Interviewer: What is the target?

Designer: It is a SHOCT domain-containing protein from Cyanophyceae, possibly just one domain of it. The site spans helices and loops, mixing hydrophobic and charged side chains.

Interviewer: The target sequence is: MERYQPNATPLTEADKAELQRLKQILERAVADGVLTAEEMTQIKRQINADGKVTFEELELYRQLVQEKINEGILVREIT

The starting minibinder, 73 residues long, is: PSRLERELMEKMEIAAGLLFSDDEAREIARRAGSARAFTRLFGEQAERDGMSPAMRNLHDFMLRLLRLVEAAQ

Predicted starting complex, target first:
């Protein structure tokens, strides 16, 4: 089993806690099939909070949000 | 592009959409035909916007991703 890790620094315990908080926010935001502009602003703020964006946060967003948008089961509110 | 490059570019696109305006992120994604092009355009946009700590962190990260894509050939 091979897995590349492009990030030079592994996740700290604080990074893992941030990831879990982001996961909860994303799951709540997509639960009804509509991601509002206000929820999108909250997600951006959460991800940018420490001035650090991890590969794991990007993958979580891709799995919980972008993939569902691509499949048409989640609609992102633009305005 | 290889499967690896396509997967990594998807993450680069997500990162741009989280750090830049929607218009800026779309422009980078439409102009970038490769991971190398995306990384360069991201860095140029970050400098125009003031190169926040998050932008610098992700740009350094993209440079590492680019090395992985190129090494996987």
């Amino acid at each position: 089993m091979e897995r590349y890790q492009p990030n030079a620094t592994p996740l700290t315990e604080a990074d893992k806690a941030e990831l879990q908080r982001l996961k909860q926010i994303l799951e709540r935001a997509v639960a009804d099939g509509v991601l509002t502009a206000e929820e999108m602003t909250q997600i951006k703020r959460q991800i940018n909070a420490d001035g650090k964006v991890t590969f794991e946060e990007l993958e979580l967003y891709r799995q919980l949000v972008q993939e569902k948008i691509n499949e048409g089961i989640l609609v992102r509110e633009i305005t | 592009p290889s499967r690896l490059e396509r997967e990594l570019m998807e993450k680069m696109e997500i990162a741009a959409g989280l750090l830049f305006s929607d218009d800026e992120a779309r422009e980078i994604a439409r102009r970038a035909g490769s991971a190398r092009a995306f990384t360069r355009l991201f860095g140029e946009q970050a400098e125009r916007d003031g190169m926040s700590p998050a932008m610098r962190n992700l740009h350094d990260f993209m440079l590492r991703l680019l090395r992985l894509v190129e090494a996987a050939q």

What kind of evidence is there?

Designer: All structures and changes in binding are computed predictions, with nothing measured in a lab. Each candidate is compared with the baseline, the best design so far.

Interviewer: How does I14Y fare?

Designer: Ile14, in the binder's first helix, rests against target Tyr61 and Arg62. The candidate ranks far lower. It has no reliable predicted placement, so crowding by the larger ring is only a guess.

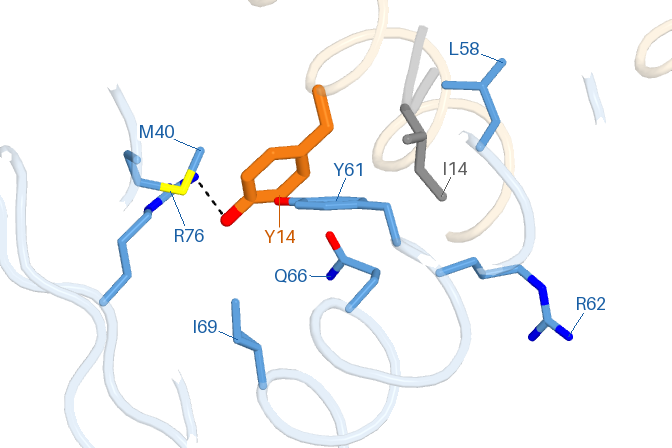
I14Y near target Leu58, Tyr61 and Arg62, with the old side chain gray, the new one orange and target residues blue. Only one of the repeated predictions is pictured each time, with dashes for its possible hydrogen bonds; the description keeps to bonds found in a majority of the models.

Interviewer: What about L68D?

Designer: Leu68, in the binder's fourth helix, touches target Pro6. Aspartate ranks far higher and becomes the baseline. It packs against target Tyr4 and hydrogen-bonds to it. Binder Glu7 also gains contact with target Arg3 and the Tyr4 backbone, while binder Glu10 forms a salt bridge with that arginine. A polar partner for Tyr4 may help settle the target's N-terminal stretch against the binder.

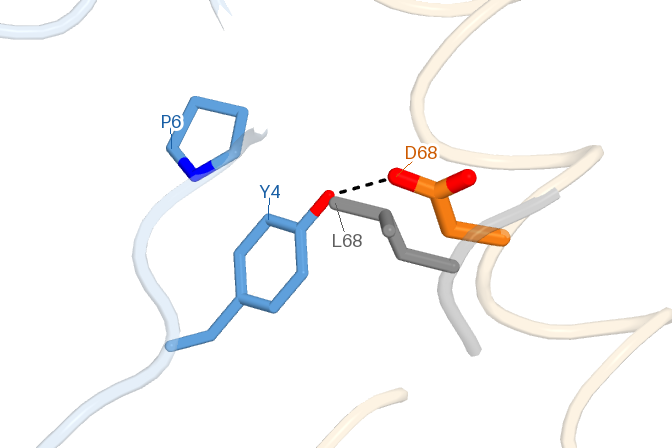
L68D with target Tyr4 and Pro6.

Interviewer: And N57S?

Designer: Binder Asn57, in helix four, contacts target Lys52 and hydrogen-bonds to the backbone of target Val53. Serine ranks about the same, so the baseline stays. It only grazes that loop, and binder Phe61 loses target Pro6, suggesting these contacts are dispensable.

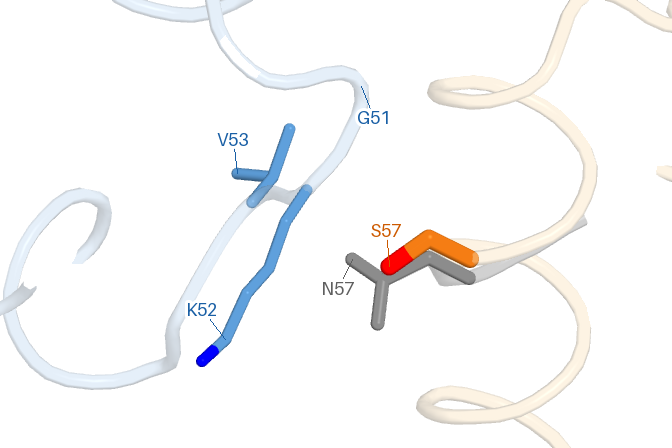
N57S beside target Gly51, Lys52 and Val53.

Interviewer: What happens with E10Y?

Designer: Binder Glu10, in helix one, pairs with target Arg3 and lies against target Arg62. Tyrosine ranks far lower. The complex is too uncertain to read contacts from, but removing a negative charge between arginines is plausibly costly.

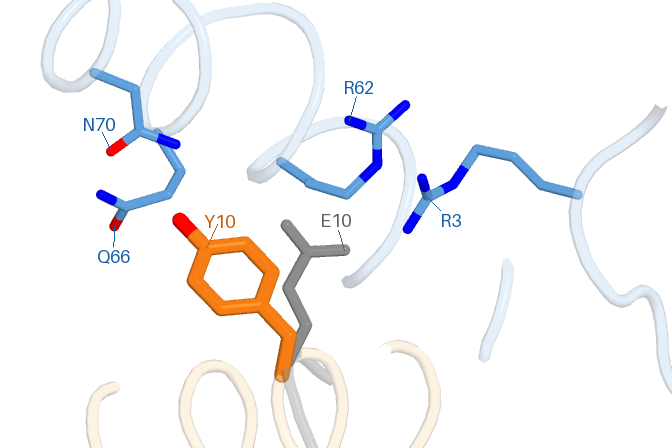
E10Y overlaid on the earlier design's pose, with target Arg3 and Arg62.

Interviewer: Where does L58N land?

Designer: The binder's Leu58, in helix four, meets target Val53. This candidate ranks lower. Asparagine still reaches the valine, and binder Ile14 gains the target's Leu58, but a polar amide probably suits this greasy spot less well.

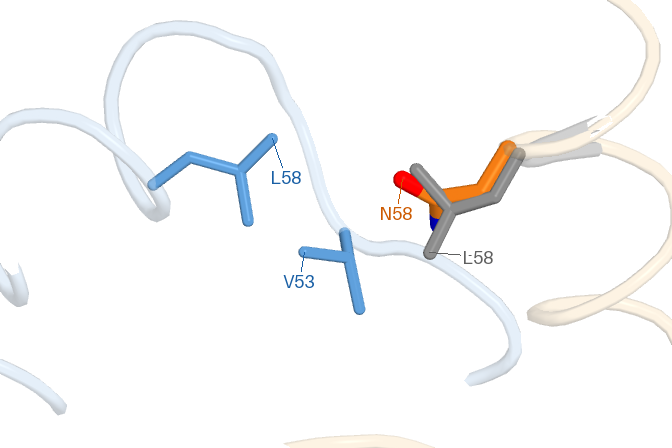
L58N with the target's Val53 and Leu58.

Interviewer: What does D22G do?

Designer: Asp22, in the binder's second helix, forms a salt bridge with target Arg76. With glycine, the design ranks far lower. The bridge disappears and hardly any contact remains there. That loss is the likely cause, though glycine may also loosen the helix.

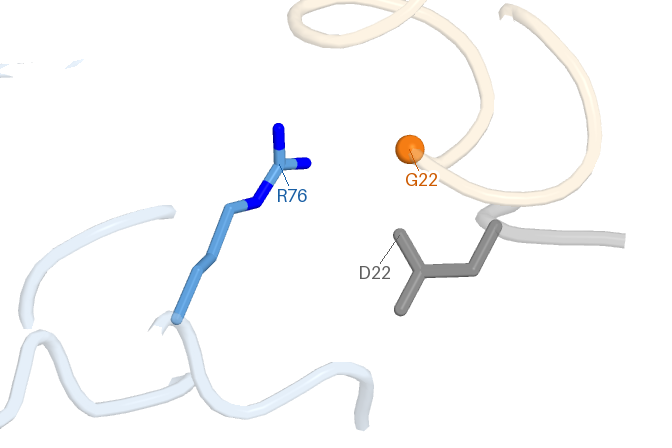
D22G and target Arg76, with the old binder overlaid on the new pose.

Interviewer: How about A54N?

Designer: Binder Ala54, in helix four, sits against target Gly51. Asparagine ranks far lower. It merely brushes target Asn48, and packing shifts elsewhere: binder Ala15 loses target Leu58, binder Leu65 loses target Tyr4, and binder Phe61 trades target Pro6 for Val53 and Leu58. The close approach to the glycine seems to need a small side chain.

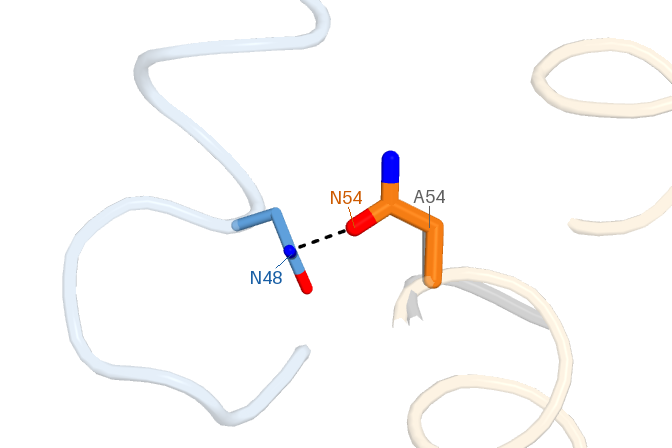
A54N and target Asn48, with the old binder overlaid on the new pose.

Interviewer: And F61L?

Designer: Binder Phe61, also in helix four, contacts target Pro6 and Phe55. Leucine ranks higher and joins L68D in the baseline. It keeps only Phe55, which binder Leu65 now reaches too. A smaller hydrophobic residue may let the helix fit better around that ring.

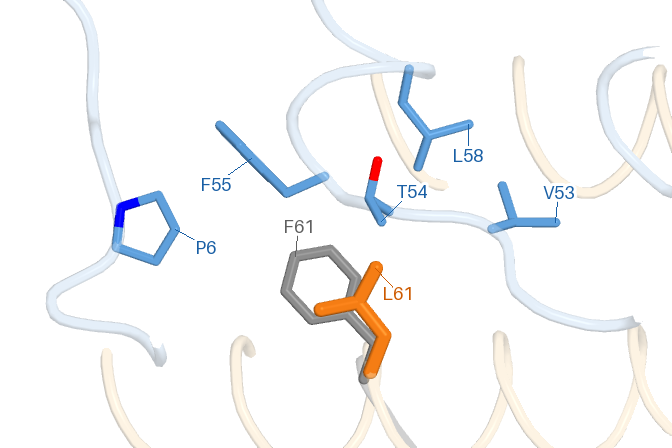
F61L among target Pro6, Val53, Phe55 and Leu58.

Interviewer: What comes of F20N?

Designer: Phe20 lies in a binder loop and scarcely reaches target Lys44. The mutation ranks far lower. Asparagine makes equally little contact, while binder Leu4 loses target Tyr4, and binder Glu7 loses target Arg3 and the Tyr4 backbone. Local contacts don't explain this; perhaps the ring supports the binder's own fold.

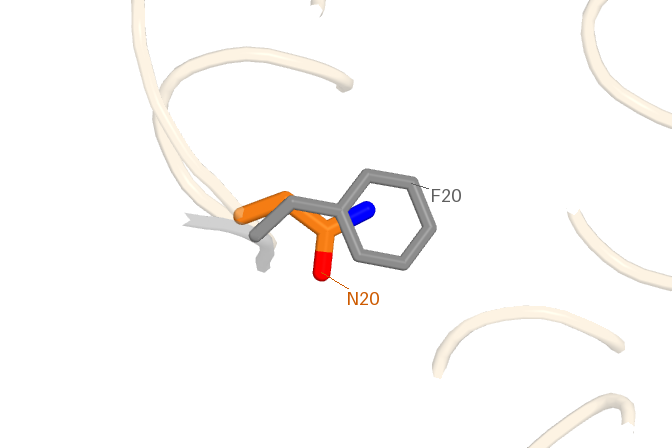
F20N, with no target residue close enough to draw.

Interviewer: How does L8V+L65M compare?

Designer: Binder Leu8, in helix one, touches target Tyr4, while binder Leu65, in helix four, touches target Tyr4, Pro6 and Phe55. The pair ranks higher, and both mutations are carried forward. Valine keeps Tyr4, and methionine keeps Tyr4 and Phe55. New packing joins binder Arg3 to target Met1, binder Glu7 to target Tyr4, and the Leu58 residues of the two chains. The fit around Tyr4 may improve, but neither mutation can be credited alone.

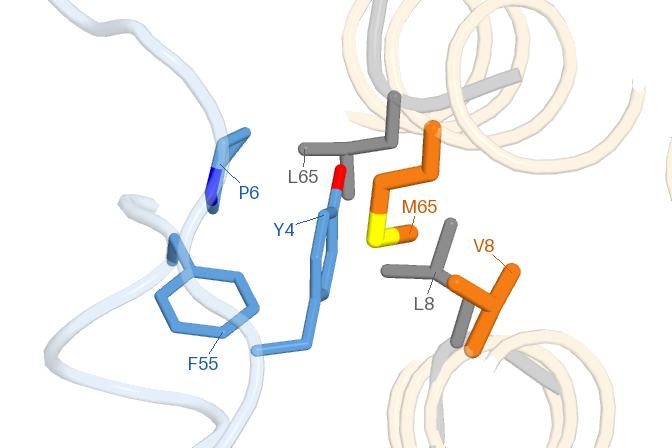
L8V+L65M with target Tyr4, Pro6 and Phe55.

Interviewer: What does I14Y do on this baseline?

Designer: Binder Ile14 now nestles against target Leu58, Tyr61 and Arg62. Tyrosine again ranks far lower. It misses Tyr61, and binder Glu10 loses target Arg62. Binder Lys11 gains target Tyr4 but stops packing against Leu58 and Glu59. The ring appears too bulky to fit without disturbing its neighbours.

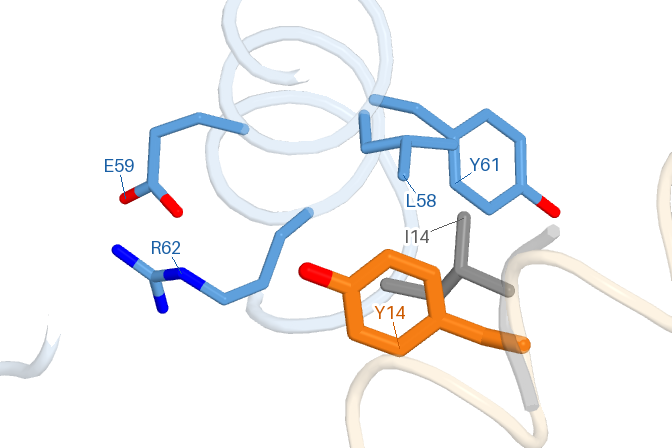
I14Y with target Leu58, Glu59, Tyr61 and Arg62.

Interviewer: What about E7R?

Designer: Binder Glu7, in helix one, lies against target Arg3 and Tyr4 and hydrogen-bonds to the latter's backbone. Reversing the charge ranks lower. Arginine only skims target Met1 and Glu2, and binder Glu10 loses its salt bridge, although binder Leu61 and Met65 gain target Pro6. Arginine cannot accept a backbone hydrogen bond as glutamate can, and it probably repels target Arg3.

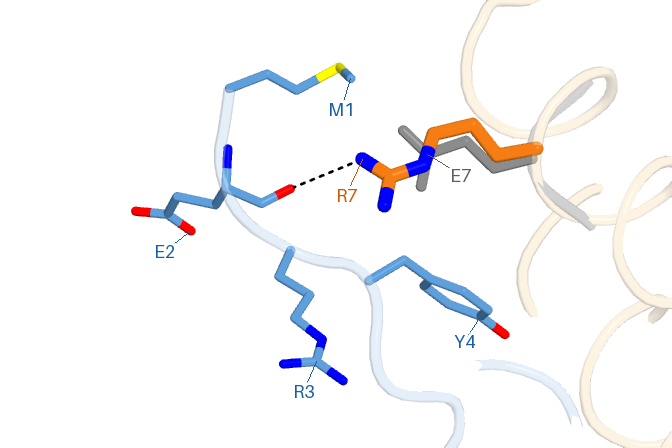
E7R beside target Met1, Glu2, Arg3 and Tyr4.

Interviewer: And N57S in this setting?

Designer: Binder Asn57 touches target Lys52 and Val53, bonding to the valine's backbone. The ranking is essentially unchanged, and asparagine stays. Serine keeps Lys52 and the hydrogen bond, while binder Ala54 loses target Gly51. Either small polar residue seems adequate.

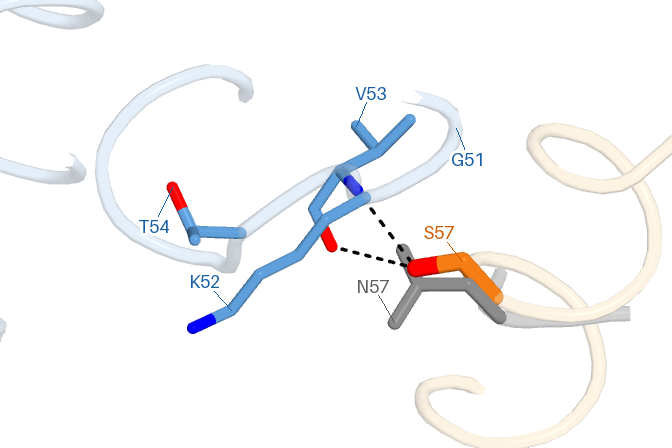
N57S with target Gly51, Lys52, Val53 and Thr54.

Interviewer: How does R64K turn out?

Designer: Binder Arg64, in helix four, has only glancing contact with target Tyr4 and Asn7. Lysine ranks about level and is not kept. It is similarly peripheral, near target Pro6 and Asn7, so a swap that preserves charge probably alters little.

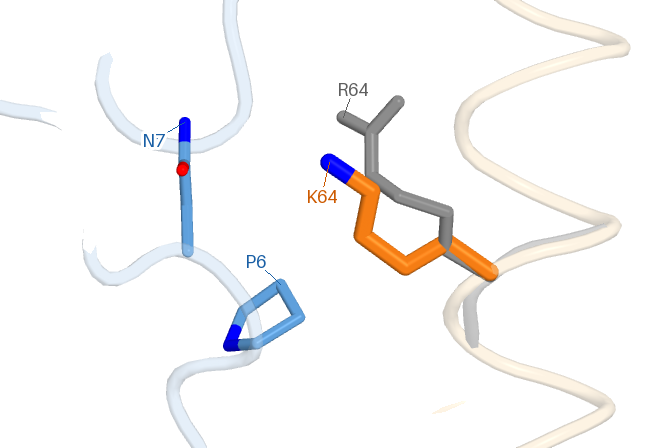
R64K near target Pro6 and Asn7.

Interviewer: What happens with R3I?

Designer: The binder's Arg3, early in helix one, leans on target Met1. This candidate ranks alongside the baseline, which stays. Isoleucine finds no consistent partner on the target, suggesting the Met1 contact contributes little.

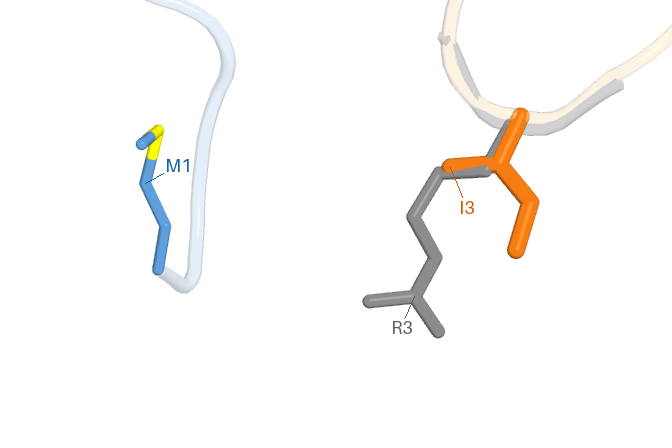
R3I with target Met1.

Interviewer: And R3F+D68L?

Designer: Binder Arg3 has that Met1 contact, and binder Asp68 packs against and hydrogen-bonds to target Tyr4. Together the mutations rank lower. Phenylalanine makes no lasting contact, and leucine touches Tyr4 without the hydrogen bond. Binder Glu7 loses target Arg3 and Tyr4, while binder Leu61 and Arg64 pick up target Pro6. Earlier results at both positions point toward D68L as the cause, though this pair doesn't isolate it.

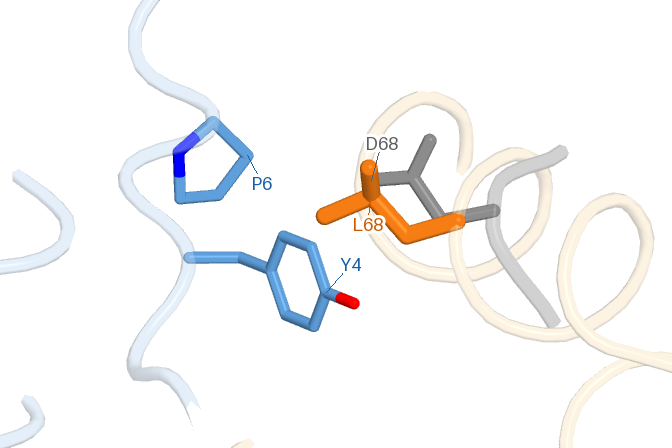
D68L with target Tyr4 and Pro6.

Interviewer: Where does I14E land?

Designer: Binder Ile14 contacts target Leu58, Tyr61 and Arg62. Glutamate ranks far lower. It forms a salt bridge with Arg62 but gives up the hydrophobic packing, and binder Glu10 loses both its target arginines. Taken with tyrosine, this suggests the position needs a compact, nonpolar side chain.

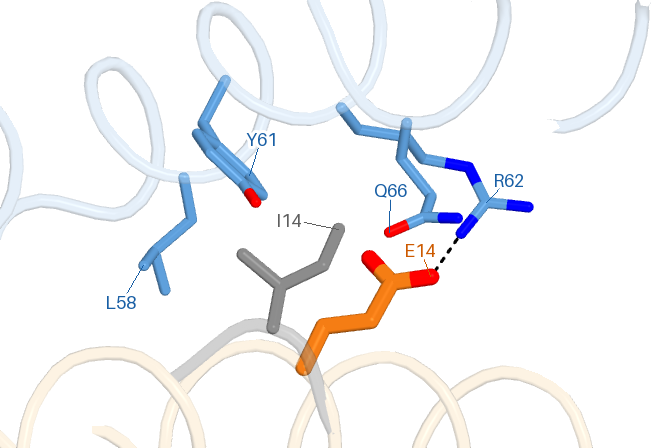
I14E among target Leu58, Tyr61, Arg62 and Gln66.

Interviewer: How about L18H?

Designer: Binder Leu18, in helix one, rests on target Ile47 and Tyr61. Histidine ranks lower. Both contacts persist, and binder Gly17 gains a backbone hydrogen bond to target Lys44, but the two chains' Leu58 residues separate. A flat, polar ring is probably a poorer match for this hydrophobic patch.

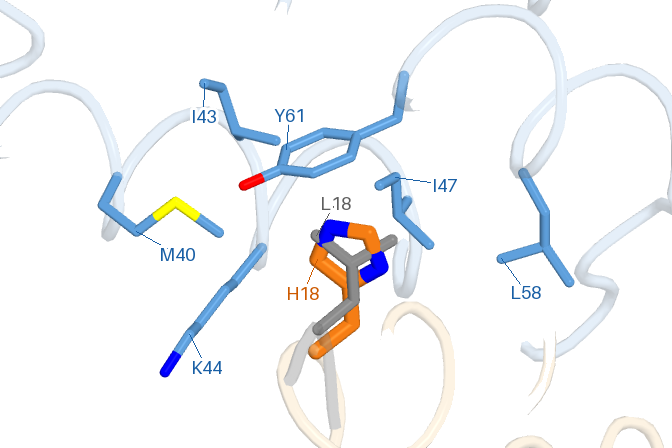
L18H with target Lys44, Ile47, Leu58 and Tyr61.

Interviewer: Which design is best overall?

Designer: L8V+F61L+L65M+D68 describes it relative to the start, with Asp68 coming from L68D. It ranks far higher than the starting design, and its interface is confidently predicted.

Its sequence is: PSRLEREVMEKMEIAAGLLFSDDEAREIARRAGSARAFTRLFGEQAERDGMSPAMRNLHDLMLRMLRDVEAAQ

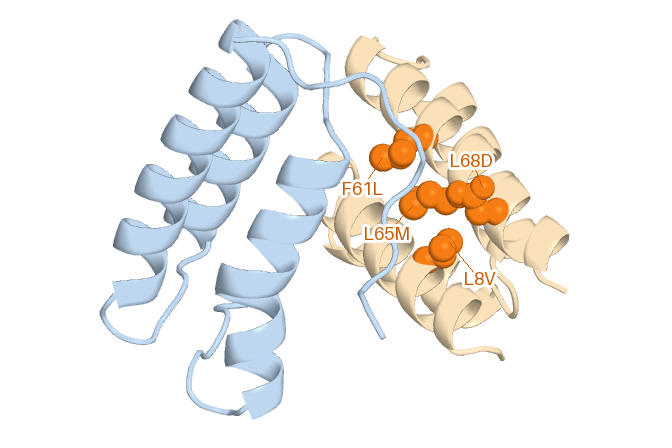
The whole final complex, with the target pale blue, the binder pale orange and side chains that differ from the start as orange spheres.

Interviewer: What does this target want from a binder?

Designer: The predictions favor a hydrophobic centre of moderately sized side chains. Binder Ile14 and Leu18 cover target Ile47, Leu58 and Tyr61, binder Leu58 meets target Val53, and binder Leu61 meets target Phe55. Binder Val8 and Met65 are favored as a pair around target Tyr4, and a small Ala54 suits the approach to target Gly51.

Around that centre, predicted binding benefits from acidic binder residues: Glu7 and Asp68 hydrogen-bonding to target Tyr4, Glu10 pairing with target Arg3, and Asp22 with target Arg76. Binder Phe20 is worth keeping despite its sparse contact, while binder positions 3, 57 and 64 tolerate the single swaps tried. The predictions argue against extra bulk at binder positions 14 and 54, polar groups in the hydrophobic centre, and removing or reversing those negative charges.